The starting design was an antibody Fv set against a strand edge and an arginine-rich turn of its target, a PaaI family thioesterase.

Target sequence: MAQEYRTYSPAYCFGCGAENPIGLHLDIEFEEGGVARALFTPQRPHSGYPNMVHGGIVATLLDEVLAQAVYNEREGAVTAKMETTFRRPLEPGETVEVRGWVESIRGRRIVSRGEIRRAEDGALIAEARGVFMSLRGGDTPGQG

Starting design: VH: QVQLQQSGTELKKPGASVKISCKATGYTDTSQGTEWIKQRPGHGLEWIGEIALSNGIANYNENFKGKATFTANTSSNTVYMQLSSLTSEDSAVYYCARNGKYSDAYYWGQGTLVTVSA VL: DIVMTQSQKFMSTSVGDRVSVTCKASQNIDDELAWYQEKPGQSPKTLIYSASNRFSGVPDRFTGSASGTDFTLTITNVQSEDLAEYFCQQDDYLPVTFGGGTKLEIK

This is the structural model for those sequences.
């Protein structure tokens, strides 16, 4: 049975926004169980050191899928904390699979997890844990 | 307010299994995890795990993997915990608990006593 | 797993006294700590959540505080109905873990 998933993609979002000329343009799809997923191939402009993707880009990829998985469960949640663990360096040109999912919901507190794996061999590049807090009354961020 | 009603006392023999229910009534947010906690005299409180009704996401304490299995019936707002291969160590009071939608505080069920004896 | 330690298993006090129940986390859990009261024959109930917030209906003589990984439940003007066991609980990381409990007797 197909399930409708809730998404939110502001036009100028650095992660997924279609109109941000310097954005990553992530195309988030949802798997069964509400797992947010995207494929991404970093390019030279995403570099830190030569031939190495900047850790901030890696963190942004994780942040996006964590937040999208949370948004699917709760509108109006904001990031309180994100913990990122970098396991392997990533080179520009290496396609990765980025996944995020909700681990638990306790009152206003939502914990999500995510990981980045190299598409070619499944190697774990990085992983994250995020804590998100629902806004009181279930308010959606940015609404009026 | 959420109210949690658990199934009644169980008397079982070693090797059997038991299935405990926890039904929520009142304001219901099926995305919240319903949690299971074991209490034995002298052993304090142990978190067994949790399951959310709306998506079936379950998390088990490693110490209870293979012992406890969670299921849910979303239409009746009821979660179940099955304990398998019962031993005397499984004799305890078992609580279900759940947060309110906008509350960080637990609402606790009344507890279910399980006694395992030959 | 995060270990929650309540070093005092038993405490005895008198009506009107001030008593402090302590709980130590084995690592940083921010403020993700709750205090529960379990009276004889009753299910646990929440006193404090997020380290220092009183749950609705809890008397203001119950106060939660934190310093690093050390958490304290303070009961002022202790009343006879405070006879109970008190547990701390963290839910920052799974598995959720509880302190071993502190039984408070009222003389």
């Amino acid at each position: 049975m197909a399930q409708e998933y809730r998404t939110y993609s502001p036009a100028y979002c650095f992660g997924c926004g279609a109109e941000n000329p310097i954005g990553l343009h992530l195309d988030i799809e949802f798997e069964e169980g509400g797992v947010a997923r995207a494929l991404f191939t970093p390019q030279r402009p995403h570099s830190g050191y030569p031939n190495m993707v900047h850790g901030g880009i890696v963190a942004t990829l994780l942040d996006e899928v964590l937040a999208q998985a949370v948004y699917n469960e709760r509108e109006g949640a904001v990031t309180a904390k994100m913990e990122t663990t970098f396991r392997r360096p990533l080179e520009p040109g290496e396609t990765v699979e980025v996944r995020g999912w909700v681990e638990s919901i306790r009152g206003r507190r939502i914990v999500s997890r995510g990981e980045i794996r190299r598409a070619e061999d499944g190697a774990l590049i990085a992983e994250a844990r995020g804590v998100f807090m629902s806004l009181r009354g279930g308010d959606t961020p940015g609404q009026g | 307010q959420v109210q949690l009603q658990q199934s009644g006392t169980e008397l079982k023999k070693p090797g059997a299994s038991v299935k405990i229910s926890c039904k929520a009534t009142g304001y219901t947010d099926t995305s919240q995890g319903t949690e299971w906690i074991k209490q034995r005299p002298g052993h304090g409180l142990e978190w067994i795990g949790e399951i959310a009704l709306s998506n079936g996401i379950a998390n088990y304490n490693e110490n209870f993997k293979g012992k406890a299995t969670f299921t849910a019936n979303t239409s009746s707002n009821t979660v179940y915990m099955q304990l398998s291969s019962l031993t005397s160590e499984d004799s305890a009071v078992y609580y279900c608990a759940r947060n309110g939608k906008y509350s960080d505080a637990y609402y606790w069920g009344q507890g279910t006593l399980v006694t395992v004896s030959a | 797993d995060i270990v929650m330690t309540q070093s005092q298993k038993f405490m005895s006090t008198s009506v009107g006294d001030r008593v402090s129940v302590t709980c130590k986390a084995s690592q940083n859990i921010d403020d993700e700590l709750a205090w529960y009261q379990e009276k004889p024959g009753q299910s646990p109930k929440t006193l404090i959540y997020s380290a220092s917030n009183r749950f609705s209906g809890v008397p203001d003589r119950f106060t939660g505080s934190a310093s690093g990984t050390d958490f304290t439940l303070t009961i002022t003007n202790v009343q006879s109905e405070d006879l109970a066991e008190y547990f701390c609980q963290q839910d920052d990381y799974l598995p959720v873990t509880f302190g071993g409990g502190t039984k408070l007797e009222i003389k």

Binder residues are labelled heavy or light, all others belong to the target, and numbering is sequential along each chain. Acidic side chains dominated the interface. Heavy Glu35 and Glu50 paired with target Arg106, and heavy Asp29 with Arg74, while light Asp30, Glu32 and Asp92 engaged target Lys81, Arg109 and Arg129. All structures and binding outcomes were computational predictions, and none was measured.

## Heavy position 57

Heavy Ile57, which lay against target Val102, was changed to Arg. The variant ranked better and became the parent sequence. Arginine kept that contact, adding a salt bridge to target Glu73 and a hydrogen bond to the Glu103 backbone, although two salt bridges elsewhere were lost. Its long stem and charged tip probably suited a nonpolar patch bordered by an acid.

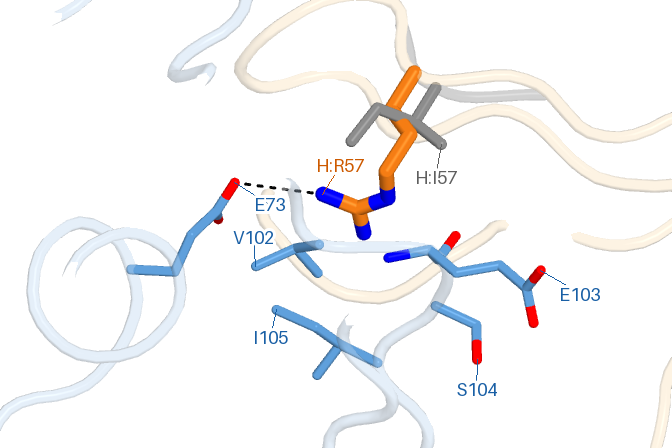
Heavy Ile57 (gray) to Arg (orange), with target Glu73 and Val102 through Ile105 in blue. Each close-up shows one of several predicted models, with close polar atoms joined by dashes; some don't hold up in repeat predictions, and the text doesn't count them.

## Light position 93

Light Tyr93 to Arg replaced a residue that hydrogen-bonded to target Glu83 and rested on Arg129. Predicted affinity increased, and the change was kept. The hydrogen bond became a salt bridge, which apparently outweighed the closeness of the positively charged target Lys81 and Arg129.

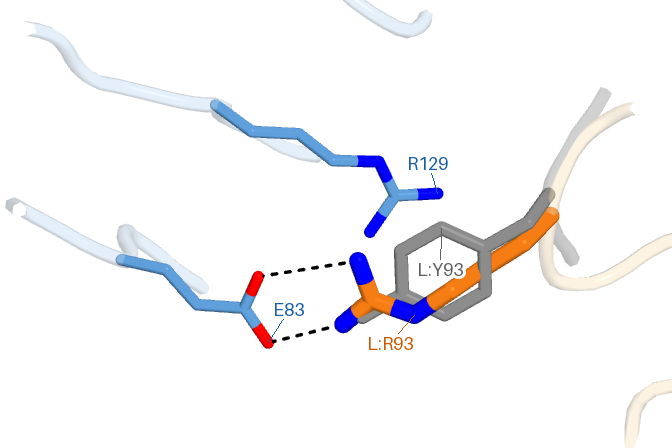
Light Tyr93 to Arg, beside target Glu83 and Arg129.

## Heavy position 103 and light position 94

Heavy Ser103 to His was combined with light Leu94 to Gly. The serine had grazed target Gly107, and the leucine had leaned on Glu103. This variant ranked worse and was dropped. Histidine made only marginal contacts and glycine no stable one, so lost leucine packing was a plausible cause, though neither change was tested alone.

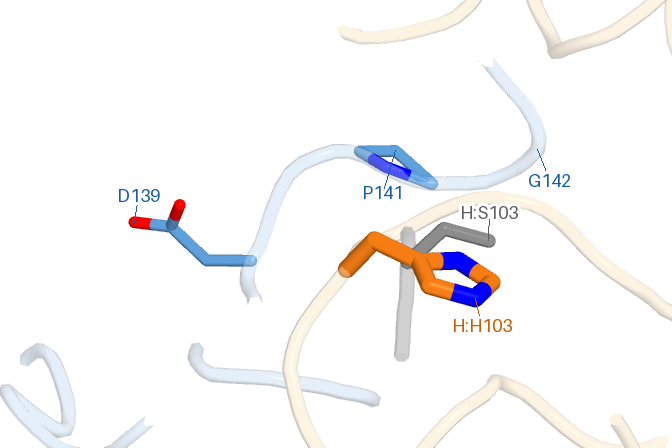
Heavy Ser103 to His, with target Asp139, Pro141 and Gly142.

## Heavy positions 31 and 57

Heavy Ser31, hydrogen-bonded to target Arg74, was changed to Arg, and heavy Arg57, which contacted target Glu73, Val102 and Glu103, to Ser. Predicted affinity decreased, and the parent sequence stood. Heavy Arg31 took over the Glu73 salt bridge, but heavy Ser57 held no lasting contact, and hydrogen bonds to Glu73 and Ile105 disappeared. Supplying the charge from another loop seemingly could not replace contact with the strand.

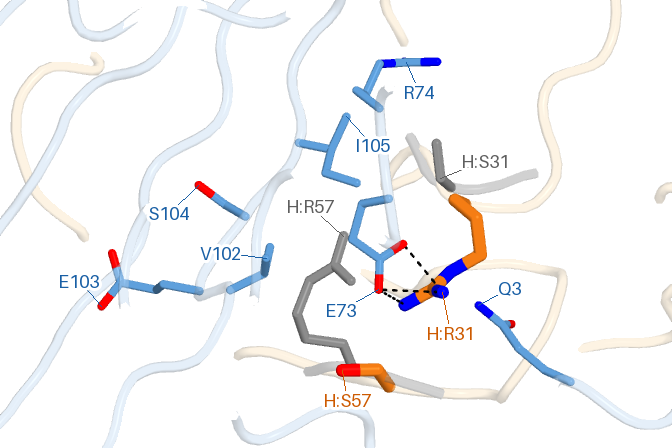
Heavy Ser31 to Arg and Arg57 to Ser, with target Glu73, Arg74, Val102 and Glu103.

## Heavy positions 99 and 106

The next variant joined heavy Asn99 to Ser with heavy Tyr106 to Lys. The asparagine had sat against target Arg106 and Gly107, while the tyrosine had only skimmed Arg106. The pair ranked better, and both were carried forward. Serine retained the Arg106 contact, and lysine placed a like charge near it. A smaller residue at heavy 99 may have eased crowding, but the contacts did not clearly explain the gain or assign it to either change.

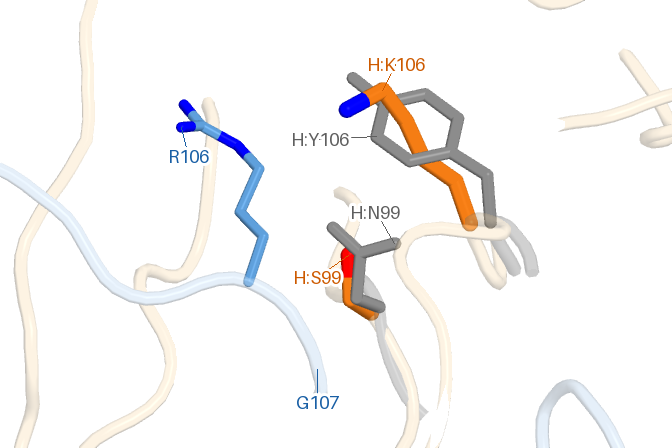
Heavy Asn99 to Ser and Tyr106 to Lys, near target Arg106 and Gly107.

## Heavy position 102

Heavy Tyr102, in contact with target Gly137, was changed to Asp. The ranking was essentially unchanged, and the parent sequence was retained. A salt bridge to target Arg136 appeared, perhaps offset by the loss of the ring contact and of light Asp91 packing against Arg106.

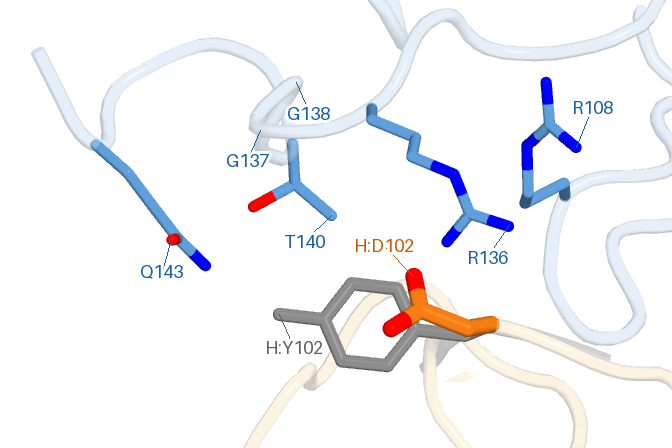
Heavy Tyr102 to Asp, with target Arg108, Arg136 and Gly137.

## Heavy position 57 revisited

Heavy Arg57 to Lys altered a residue that paired with target Glu73, lay across Val102, Glu103 and Ile105, and bonded to the Glu103 backbone. Predicted affinity decreased sharply, so arginine stayed. Lysine scarcely reached Val102, the binder shifted, and heavy Asn55 lost its hydrogen bond to Glu73. Positive charge alone appeared insufficient without arginine's flat guanidinium group, which can stack and donate several hydrogen bonds.

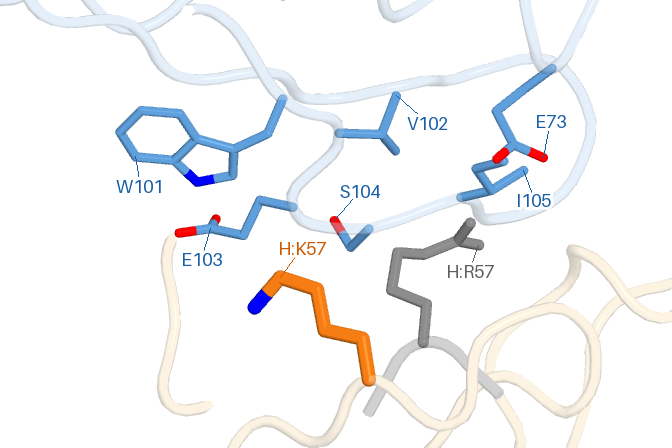
Heavy Arg57 to Lys, with target Glu73 and Trp101 through Ile105.

## Heavy position 33 and light position 92

Heavy Gly33 to Ala accompanied light Asp92 to Arg. The glycine had shared a backbone hydrogen bond with target Ile105, and the aspartate had formed salt bridges with Arg109 and Arg129. The variant ranked worse and was set aside. Alanine preserved the backbone bond. Arginine reached target Glu83 but faced Lys81 and Arg129, while the binder moved and light Asp91 lost bonds to Arg106 and Arg109. Charge reversal within this basic patch was the likelier cause, although it was not isolated.

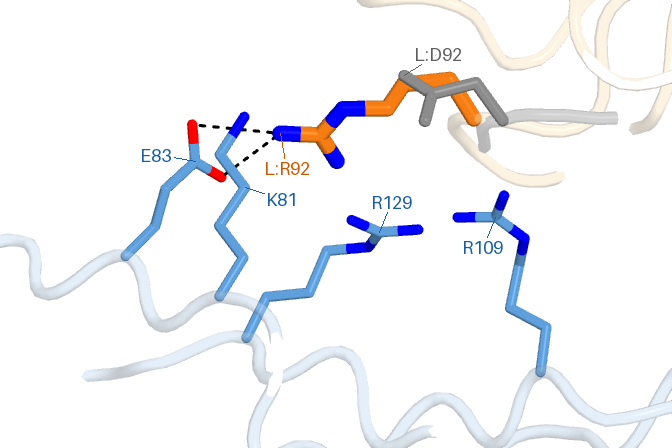
Light Asp92 to Arg, among target Lys81, Glu83, Arg109 and Arg129.

## Heavy positions 29 and 50

Heavy Asp29 to Gln and heavy Glu50 to Arg replaced the salt-bridge partners of target Arg74 and Arg106, respectively. The combination ranked far worse and was discarded. No reliable binding arrangement was predicted, leaving the new contacts unknown. Repulsion between heavy Arg50 and target Arg106 was one possible explanation.

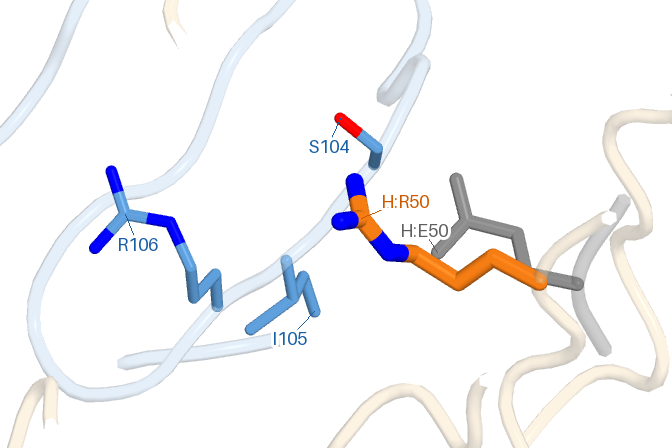
Heavy Glu50 to Arg, with target Ser104, Ile105 and Arg106.

## Heavy position 29

Heavy Asp29, paired with target Arg74, was changed to Tyr. Predicted affinity stayed about level, and the change was not adopted. Tyrosine gave up the salt bridge and merely brushed target Asp139, while heavy Glu35 replaced heavy Gln32 in packing against Arg106. The Arg74 salt bridge therefore seemed dispensable.

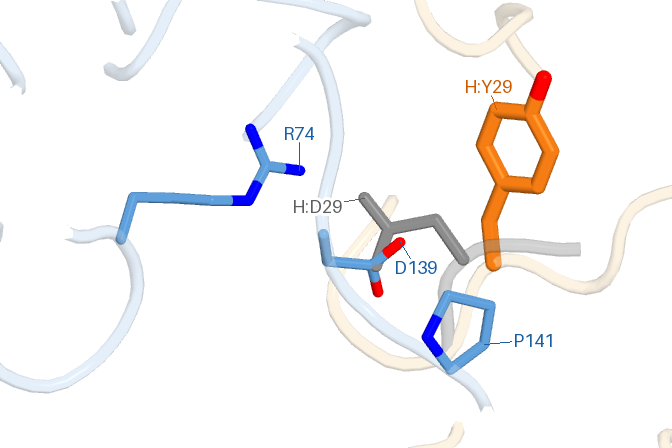
Heavy Asp29 to Tyr, with target Arg74, Asp139 and Pro141.

## Heavy positions 102 and 104

Heavy Tyr102 to Asp was tried together with heavy Asp104 to Gln. The old residues had touched target Gly137 and Arg106, respectively. Predicted affinity increased, and both changes entered the parent sequence. Heavy Asp102 made only glancing contacts, whereas heavy Gln104 lay against both Arg106 and Arg109. Heavy Glu35 gained packing against Arg106, and heavy Gly33 lost its backbone bond. Because the first change alone had been neutral, the gain probably came from glutamine's longer reach, by itself or in concert with the aspartate.

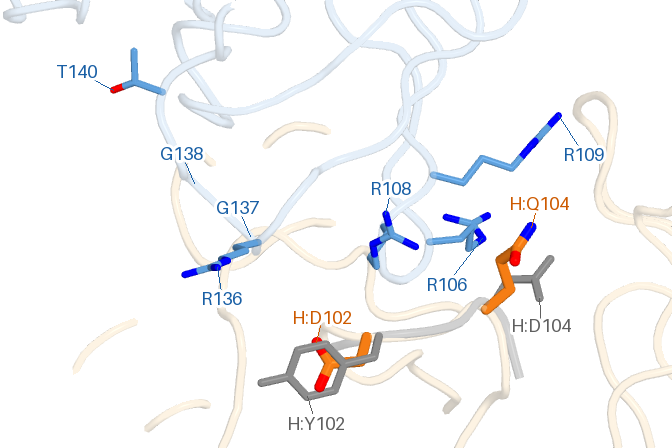
Heavy Tyr102 to Asp and Asp104 to Gln, with target Arg106, Arg108, Arg109 and Gly137.

## Heavy positions 59 and 99

Heavy Asn59, bonded to the backbone of target Glu103, was changed to Ser, and heavy Ser99, beside target Arg106, to Asp. The variant ranked worse, and neither change was kept. Serine lost the hydrogen bond, aspartate touched Arg106 without forming a salt bridge, and heavy Glu35 no longer packed there. Either change could have been responsible.

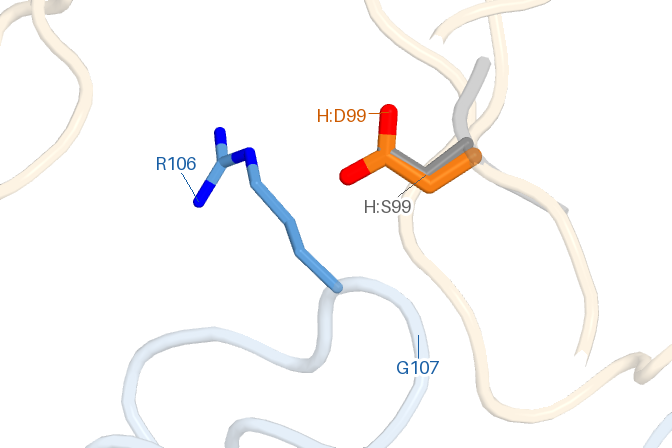
Heavy Ser99 to Asp, beside target Arg106 and Gly107.

## Heavy positions 33 and 57

Heavy Gly33 to Glu was paired with heavy Arg57 to Lys. The glycine had lain at the fringe of target Ile105 and Arg106, while the arginine had linked Glu73 with the strand. Predicted affinity decreased, leaving the parent sequence in place. Glutamate gained a salt bridge to Arg106 and contacts with Ser104 and Ile105. Lysine bonded to the strand backbone, but both it and heavy Asn55 lost hold of Glu73. Given the earlier lysine variant, removing arginine probably cost more than glutamate added.

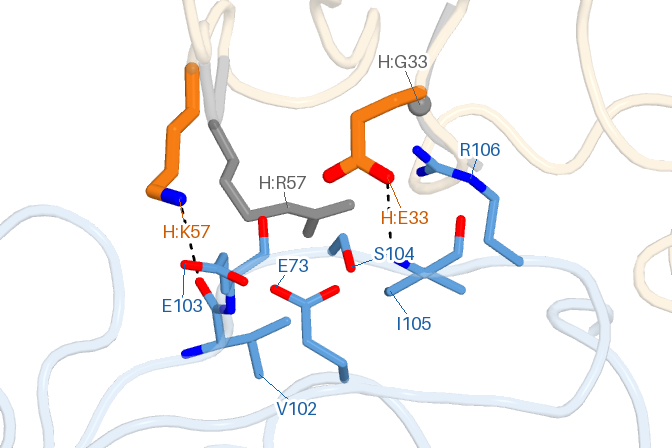
Heavy Gly33 to Glu and Arg57 to Lys, with target Glu73 and Val102 through Arg106.

## Heavy position 100

Heavy Gly100, in faint contact with target Gly107, was changed to Asn. The variant ranked about the same and was not retained. Asparagine made the same slight contact, suggesting that its side chain found no partner.

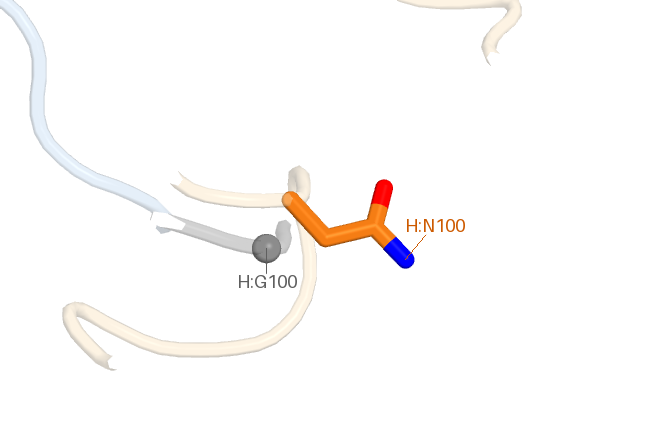
Heavy Gly100 to Asn, with no target residue near enough to show.

## Heavy position 58 and light position 52

Heavy Ala58 to Thr and light Ser52 to Thr involved residues without persistent target contacts. Predicted affinity was little altered, and the parent sequence remained. Neither threonine engaged the target, which likely explained the indifference.

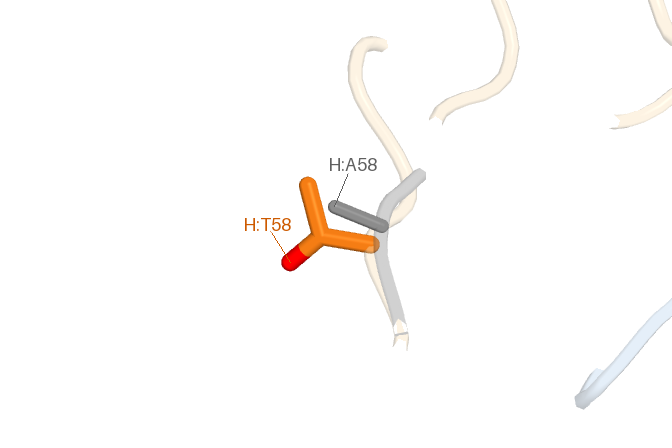
Heavy Ala58 to Thr, with no target residue within drawing range.

## Heavy position 99

Heavy Ser99, which rested against target Arg106, was changed to Leu. This variant ranked worse, so serine was kept. Leucine touched Arg106 and Gly107, but heavy Glu35 lost its packing against Arg106, and heavy Gln104 lost both arginine contacts. The added bulk probably displaced more useful neighbours.

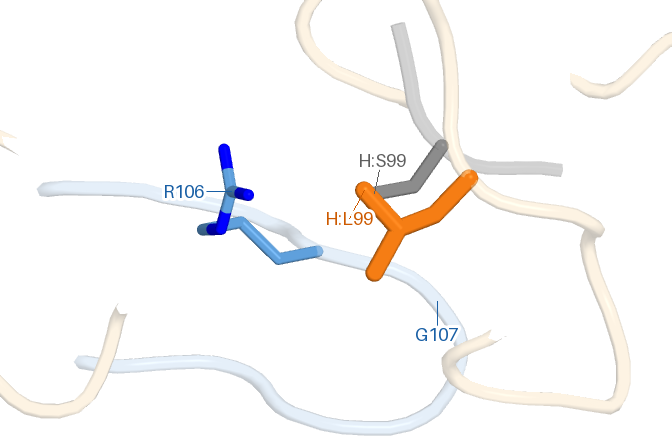
Heavy Ser99 to Leu, against target Arg106 and Gly107.

## The final design and the target's preferences

The best design carried heavy Ile57 to Arg, Asn99 to Ser, Tyr102 to Asp, Asp104 to Gln and Tyr106 to Lys, together with light Tyr93 to Arg. It ranked far better than the starting design, and its interface was predicted with confidence.

Final design: VH: QVQLQQSGTELKKPGASVKISCKATGYTDTSQGTEWIKQRPGHGLEWIGEIALSNGRANYNENFKGKATFTANTSSNTVYMQLSSLTSEDSAVYYCARSGKDSQAKYWGQGTLVTVSA VL: DIVMTQSQKFMSTSVGDRVSVTCKASQNIDDELAWYQEKPGQSPKTLIYSASNRFSGVPDRFTGSASGTDFTLTITNVQSEDLAEYFCQQDDRLPVTFGGGTKLEIK

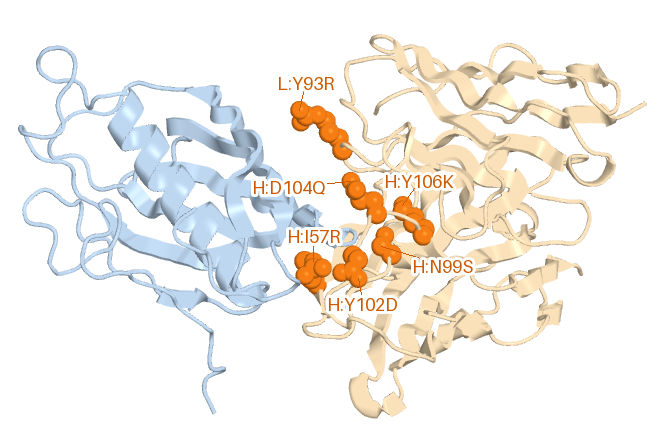
The final complex, with the target pale blue, the binder pale orange and side chains that differ from the start as orange spheres.

The predictions favored acids around the target's arginines: heavy Glu35, heavy Glu50 and light Asp91 at Arg106, light Glu32 at Arg109, and light Asp92 at Arg109 and Arg129. Arginine was preferred at heavy 57, spanning target Glu73 and the neighbouring strand, and at light 93, facing Glu83. Beside target Arg106, fit seemed to matter as well as charge, with a small serine at heavy 99 and probably glutamine at heavy 104.

The clearest things to avoid were lysine at heavy 57 and bulk at heavy 99. On the less certain evidence of paired changes, the predictions also favored retaining light Leu94 and heavy Asn59 against target Glu103, and keeping positive charge away from heavy 50 and light 92.